# A nanobody against a RelE/ParE family toxin

A tryptophan at the end of a helix was the landmark of this site, on a type II toxin-antitoxin system RelE/ParE family toxin from a Chloroflexia bacterium. The binder was a 125-residue nanobody.

Target sequence: MSARRIAVELSGAALRDVDGILLHTRRTWGKGQQTVYRAVIYQMLEMLSQHPLAGGPRDDLFPGCRGMQIEQHVIYYYQPNDTTIVVRRILHSRQDASAAVQDPGR

Starting nanobody: QVQLVESGGGSVQAGGSLRLSCAASGSISSIYTMGWFRQAPGKEREGVAALNTRRGTTYYADSVKGRFTVSLDNAKNTVYLQMNSLKPEDTALYYCAAMARNTTVPPPPESVDYWGQGTQVTVSA

This is the structural model for those sequences.
């Protein structure tokens, strides 16, 4: 069922996270892989707009937080209302989320 | 645990070829990606080539595409890197790498679970 789309907004910190991830990918593997990984990240954001409950609960970070694994990274997000998803951070799966998500780019 | 042992490094003149080998042993059934990274003095470790062990999909860094080929011998649990048309900028310590997570993209260094000791490749002008 996809009659309604949920808006997906990236926080300032999440936008910086994406930029950092893609720069790191370019430095490690080159522009070709950077382009591929950009598409992968944005395809998963599109999937969230259709399936906002796809990520597992992470209420330990803050109430309503969810985390969804994408390749080597985790998208941390929540819904402030029925029509919006806010992506708070996108962090490497080995990063400590409790330090990073609770100290977001306010 | 997984152990990775590289061999085949050495010195060669520009335009030459070398073949690196990486033999894997231990708990290798959990490995989904094997490949090669390299690091030159004063530079960050960068990817070279990788292979998904289930699907056979290969990945190459832009700098080596068309010149290097990664392959896997499942019977020997050995990954190879055939390096042709070598250039001085290919000079580096080459590391075998393995990752225990099934992904559709090659890993950054921080996602690698197991590293070999490295084998030196030196390409003279």
């Amino acid at each position: 069922m996809s009659a309604r789309r949920i808006a997906v907004e990236l926080s300032g910190a999440a936008l910086r996270d994406v930029d950092g991830i893609l720069l790191h990918t370019r430095r490690t593997w080159g522009k070709g892989q950077q382009t591929v990984y950009r598409a992968v990240i944005y395809q998963m954001l599109e999937m969230l707009s259709q399936h906002p409950l796809a990520g597992g609960p992470r209420d330990d970070l803050f109430p309503g937080c969810r985390g969804m694994q994408i390749e080597q990274h985790v998208i941390y997000y929540y819904q402030p209302n029925d029509t919006t998803i806010v992506v708070r951070r996108i962090l490497h799966s080995r990063q400590d989320a409790s330090a990073a998500v609770q100290d977001p780019g306010r | 645990q997984v152990q990775l042992v590289e061999s085949g490094g050495g010195s060669v003149q520009a335009g030459g070829s070398l073949r690196l080998s990486c033999a894997a042993s231990g708990s290798i059934s959990s490995i989904y990606t094997m490949g090669w990274f390299r690091q030159a003095p004063g530079k960050e470790r960068e990817g070279v080539a990788a292979l998904n062990t289930r699907r056979g999909t290969t990945y190459y860094a832009d700098s080596v595409k068309g010149r290097f080929t990664v392959s896997l011998d499942n019977a020997k649990n050995t990954v190879y890197l055939q390096m042709n048309s070598l250039k001085p900028e290919d000079t580096a310590l080459y590391y075998c790498a393995a990752m225990a997570r099934n992904t559709t993209v090659p890993p950054p260094p921080e996602s690698v679970d197991y590293w070999g000791q490295g084998t030196q490749v030196t390409v003279s002008a």

Numbering runs sequentially along each chain, with no antibody scheme. Every structure here was predicted, and every effect came from comparing modelled interfaces, so nothing was measured.

In the starting design, that tryptophan, the target's W29, lay against the binder's framework F37 and CDR3 P106. The rest of CDR3 spread over target helix residues H24, T28, Q33 and Y37, the loop bearing E71 and Q72, and a polar edge running from H92 to R94. Each mutant was made from, and compared with, the best design so far, called the template.

## The charged flanks of CDR3

Per the model, R101P probably lowered affinity for the target by a wide margin. The binder's R101 had only grazed target Q69, E71 and S93, and proline made no lasting contact. Such light contacts hardly explain so large a loss. Proline restricts the backbone and lacks an amide hydrogen, so it may have distorted CDR3.

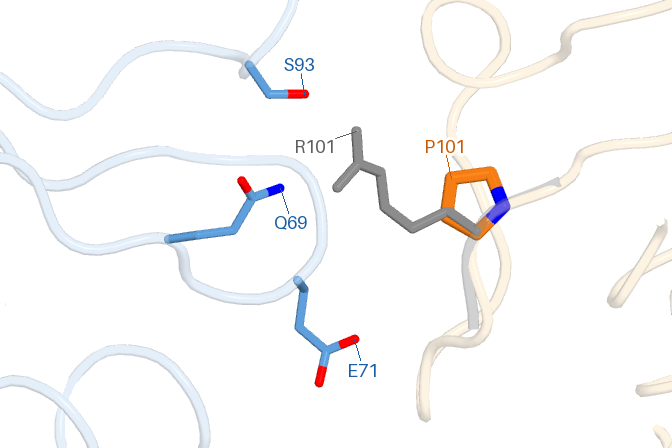
R101P near target Q69, E71 and S93, with the old side chain in gray, the new one in orange and target residues in blue. Throughout, dashed lines are the polar contacts of just the one model drawn; a bond that most other predictions lack is treated as absent in the text.

For D113P, the predicted binding outlook was strongly negative. The binder's D113 had formed a salt bridge with target R94, and the mutant could not be placed on the target reliably. The edit removed a complementary charge and constrained the base of the loop, and either could have mattered.

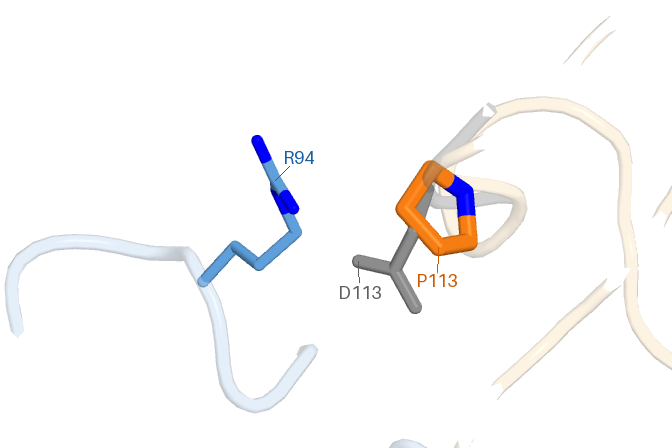
D113P beside target R94.

Here is what E110D did in the model: it lowered affinity. The binder's E110 had rested against target H24 and H92 and hydrogen-bonded to H24. Aspartate kept the H92 contact and a backbone hydrogen bond to R94 but lost H24, probably because it is one carbon shorter. A new salt bridge from binder E44 to target R27 and a backbone bond from binder S111 to R94 did not compensate, and the starting design remained the template.

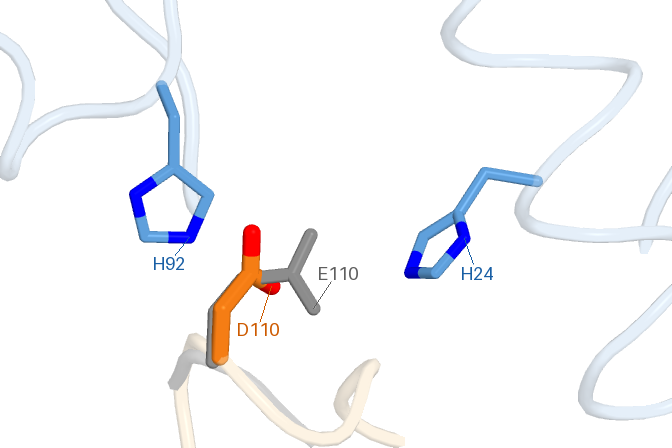
E110D with target H24 and H92.

## Around the target's tryptophan

Within the binder, A50V+Y59H increased predicted affinity. Both CDR2 positions had only brushed target W29. The larger V50 now sat against the tryptophan, while H59 made glancing contact with W29 and Q33. Elsewhere, binder R101 gained a hydrogen bond to the backbone of target E71, and binder S111 lost its contact with Q72. Better nonpolar cover for the indole ring is a plausible reason for the gain, but neither edit was tested alone. Both entered the template.

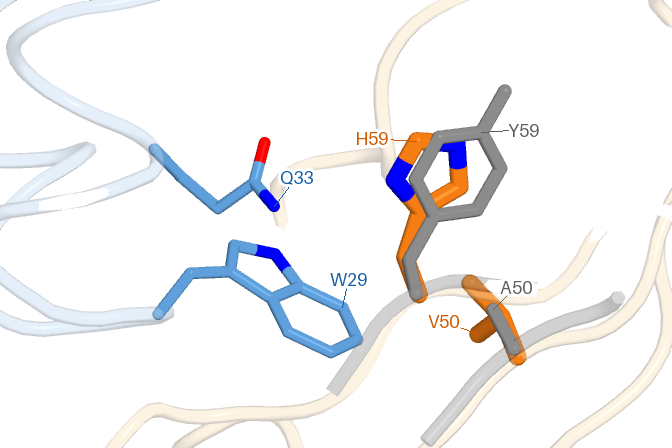
A50V+Y59H with target W29 and Q33.

For the binder carrying P106M, predicted association was heavily disfavored relative to the template. The ring of P106 had nestled against target W29 and Q33, and with methionine the model found no dependable arrangement of the complex. A long, flexible side chain probably reproduced neither proline's compact surface nor its hold on the backbone.

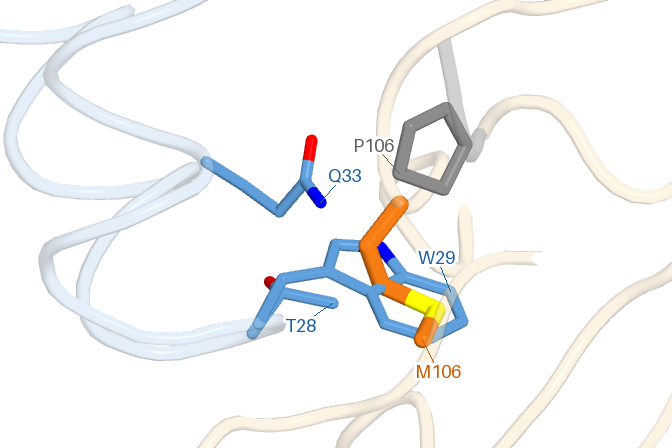
P106M, laid onto the earlier design's pose, with target T28, W29 and Q33.

## The edge from H92 to R94

In the modelled complex, H59Y+S111A bound far less favorably than the template. The pair restored the original tyrosine near target W29 and removed the serine hydroxyl that had hydrogen-bonded to target H92. The mutant's placement was too uncertain to read new contacts. Losing the hydroxyl may have hurt, as may pairing tyrosine with V50, but the two effects could not be separated.

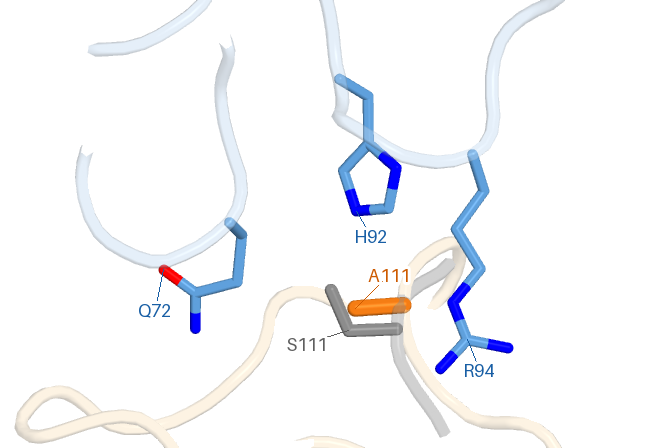
The S111A edit of this pair, with target Q72, H92 and R94.

According to the model, D113S probably weakened binding. Serine still hydrogen-bonded to target R94, but the salt bridge was gone. Binder V112 gained a backbone bond to R94, while binder R101 lost a hydrogen bond to target S93. A neutral polar group thus seemed only a partial substitute for a carboxylate, though it cost less than proline had on the earlier template.

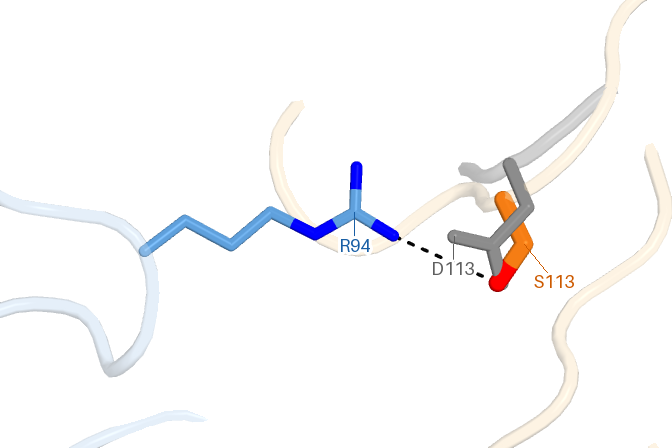
D113S beside target R94.

The computed outlook for S111Q was sharply negative. The binder's S111 had hydrogen-bonded to target H92, and the glutamine mutant yielded no trustworthy complex. Glutamine can also form hydrogen bonds, but it holds its polar group much farther from the backbone. Together with the alanine-containing mutant, this suggested a need for a side chain both small and polar.

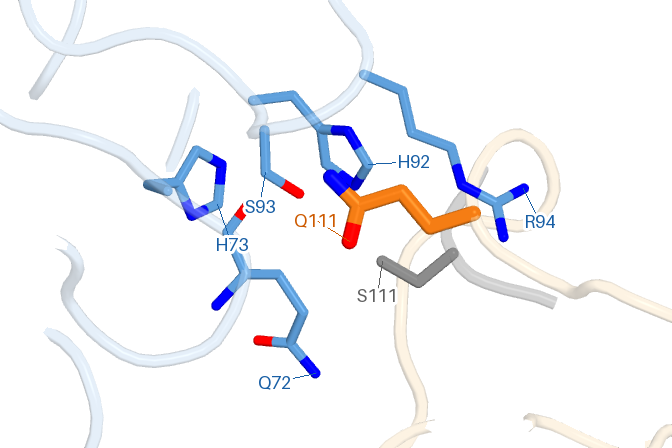
S111Q, laid onto the earlier design's pose, with target Q72, H73, H92, S93 and R94.

## CDR3 between the helices and the E71 loop

As for V105T, it raised predicted affinity. The binder's V105 had lain against target Y37 and E71. Threonine has nearly the same branched shape and kept that fit, while its hydroxyl hydrogen-bonded to E71. Backbone hydrogen bonds to E71 and Q72 also appeared, although binder R101 lost its bond to target S93. Exchanging a methyl for a hydroxyl apparently suited a spot bordered by both an aromatic ring and a carboxylate. T105 joined V50 and H59 in the template.

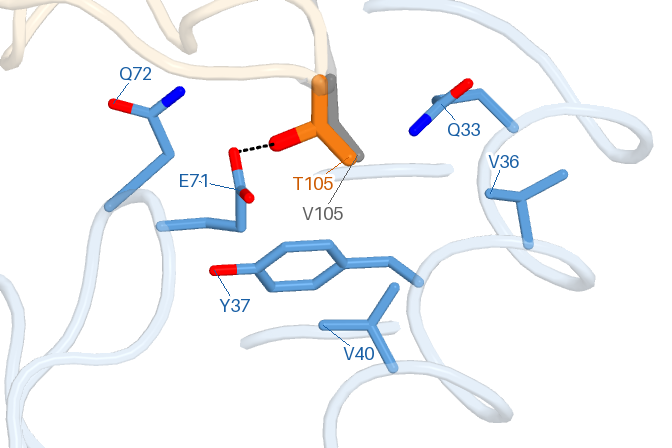
V105T among target Q33, Y37, E71 and Q72.

The P107I edit greatly decreased the binder's modelled affinity. Isoleucine kept the backbone hydrogen bond to target W29, and the losses fell on its neighbors. Binder T103 lost contact with target E71 and its hydrogen bond to Q72, and T105 lost its backbone bond to E71. New contacts from binder R101 to Q69 and from V112 to R94 did not offset this. The proline probably helped to position the preceding stretch of loop.

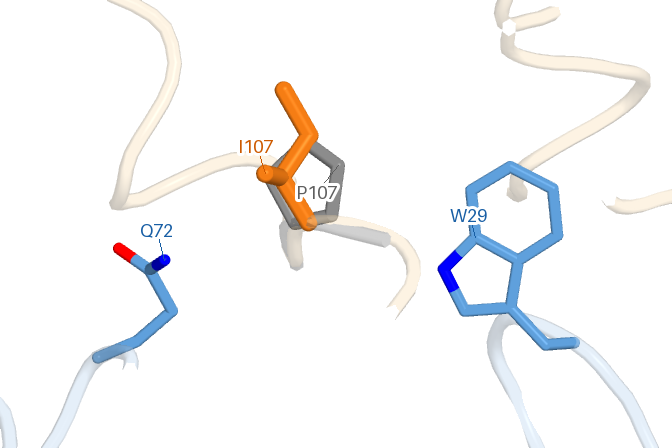
P107I with target W29 and Q72.

With P106L+P109A, computed association was strongly disfavored against the template. The binder's P106 had leaned on target W29 and Q33, whereas P109 only skimmed H24 and T28. The model could not settle on a binding geometry for the mutant. The result echoed P106M, but removing two prolines could have loosened the loop from either position.

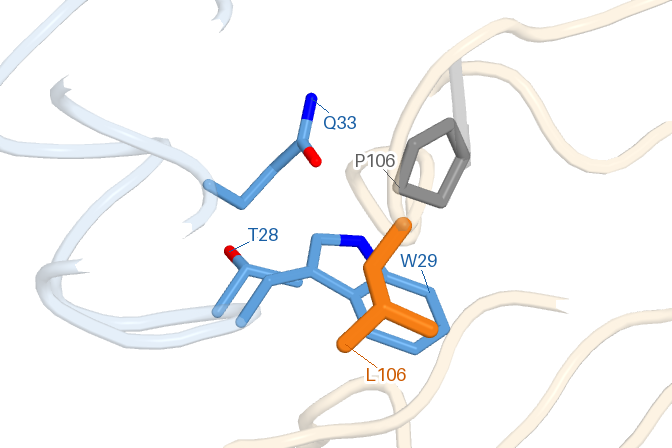
The P106L edit of this pair, laid onto the earlier design's pose, with target T28, W29 and Q33.

In the predicted complex, P107A+D113M bound much less favorably than the template. Alanine preserved the backbone bond to target W29, but methionine gave up the salt bridge and scarcely reached target R94. Other single edits at both positions had been costly, so both may have contributed here.

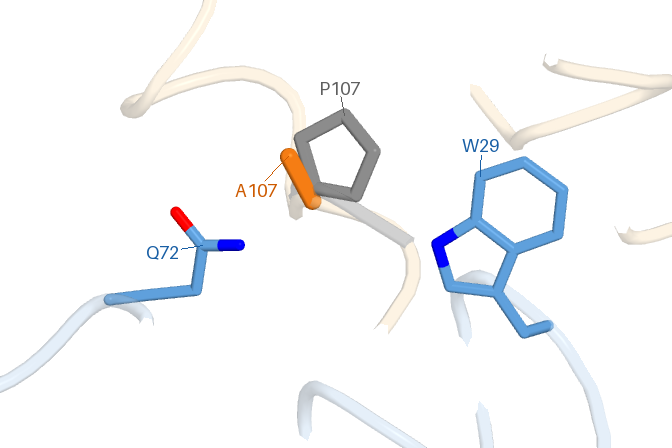
The P107A edit of this pair, with target W29 and Q72.

Per the model, R101W+T104K probably cut affinity severely. The binder's R101 had hydrogen-bonded to the backbone of target E71, and T104 had bonded to E71 through both backbone and side chain. No reliable complex emerged. Removing R101's positive charge from beside target R94, and offering lysine to the acidic E71, might have looked attractive on charge alone. The result hinted that hydrogen-bond geometry mattered more, without showing which edit was responsible.

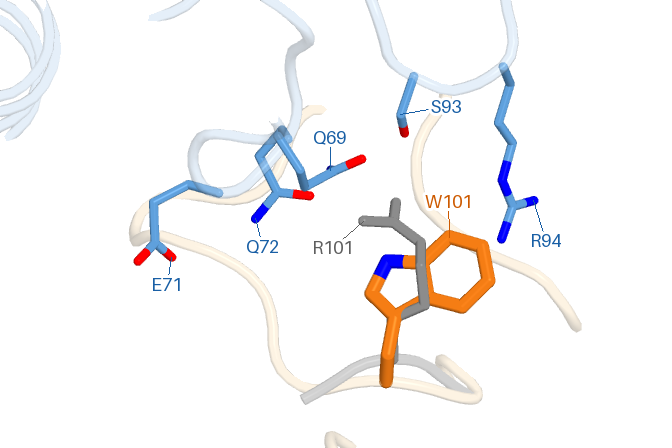
The R101W edit of this pair, laid onto the earlier design's pose, with target Q69, E71, Q72, S93 and R94.

## The proline run of CDR3

For P106A+P107L, the modelled binding outlook was very unfavorable. Alanine still touched target W29 and Q33, and leucine kept the backbone bond to W29. The only loss noted was binder T105's backbone bond to target Q72, which explains little of so large a drop. Two adjacent prolines may have held the loop in a shape that more flexible residues maintained poorly.

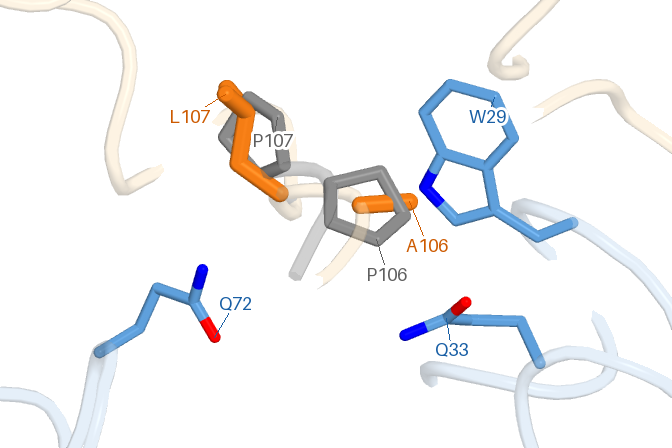
P106A+P107L with target W29, Q33 and Q72.

Here is what P106M did on the template that now carried T105: it lowered predicted affinity steeply. As before, replacing the ring that met target W29 and Q33 left the complex without a credible placement. The neighboring threonine's hydrogen bonds evidently did not make methionine tolerable.

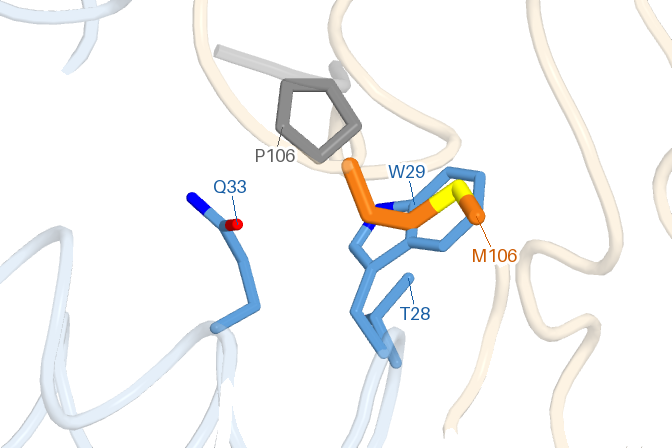
P106M, laid onto the earlier design's pose, with target T28, W29 and Q33.

Within the binder, P108F increased computed affinity. P108 had rested only on target Q72. Phenylalanine kept that contact, reached H24, T25, Y37 and H73, and made a backbone hydrogen bond to Q72. Its ring appeared to fill a partly aromatic hollow between the helices and the strand, which proline had left largely empty. Binder H59 also settled against target W29, and R101 regained its bond to S93. Binder T103 lost its bond to Q72, while T105 exchanged a backbone bond to Q72 for a side-chain one. F108 was carried into the template.

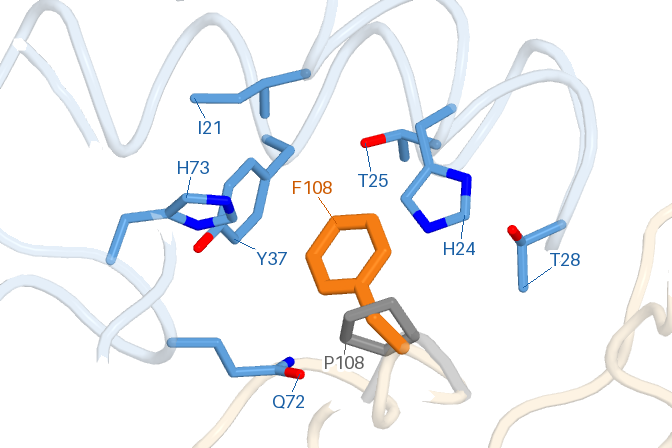
P108F among target H24, T25, Y37, Q72 and H73.

For the binder carrying P107D, predicted association was disfavored relative to the template. The backbone bond to target W29 survived again, and the only new feature was binder R101 lying close to the like-charged target R94. That bond had persisted with isoleucine, alanine, leucine and aspartate, so proline's value more likely lay in shaping the loop. The template kept P107.

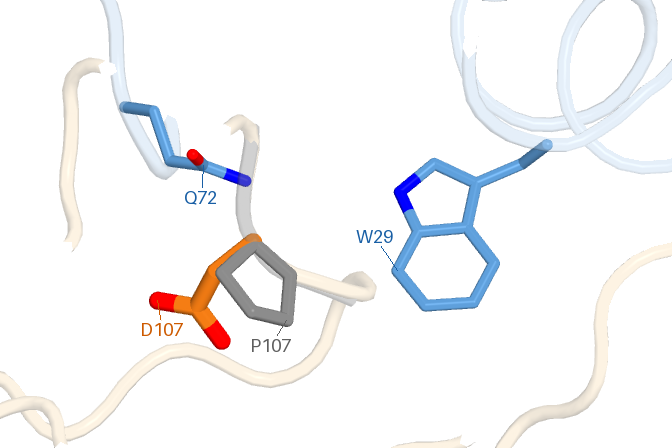
P107D with target W29 and Q72.

## The whole interface

The best design overall carried A50V+Y59H+V105T+P108F. It had a confidently modelled interface and was predicted to bind far better than the starting nanobody.

Final nanobody: QVQLVESGGGSVQAGGSLRLSCAASGSISSIYTMGWFRQAPGKEREGVAVLNTRRGTTHYADSVKGRFTVSLDNAKNTVYLQMNSLKPEDTALYYCAAMARNTTTPPFPESVDYWGQGTQVTVSA

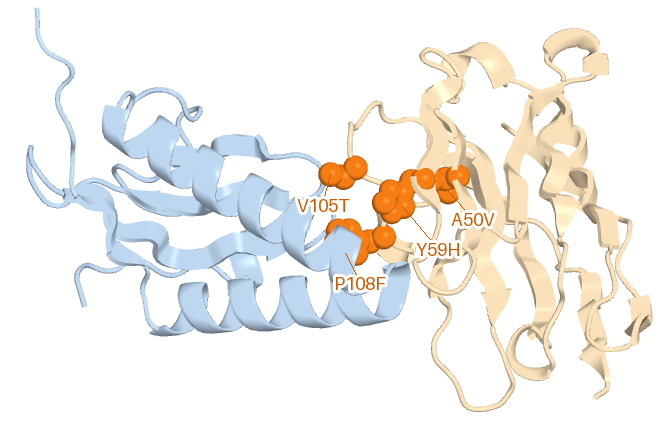
The whole final complex, with the target in pale blue, the binder in pale orange and the side chains that differ from the start as orange spheres.

The predictions favored a binder that surrounded target W29, here with F37, V50, H59, A61 and P106, while framework G47 and D62 hydrogen-bonded to the backbone of target T28 and W29. The framework positions were never varied, and V50 and H59 were supported only as a pair. An aromatic ring at binder position 108 suited the hollow lined by target H24, T25, Y37, Q72 and H73.

The polar surface favored side chains of the right length. Binder T104 and T105 offered short hydroxyl groups to target E71, and R101 spanned Q69, E71 and S93. Glutamate at 110 reached target H24, serine at 111 bonded to H92, and aspartate at 113 paired with R94.

The predictions argued against replacing P106 or P107, introducing proline at 101 or 113, shortening E110, enlarging S111 or removing the charge of D113. They favored keeping the shape of CDR3 and its polar anchors, while adding bulk where the target had room and a hydroxyl where it offered a partner.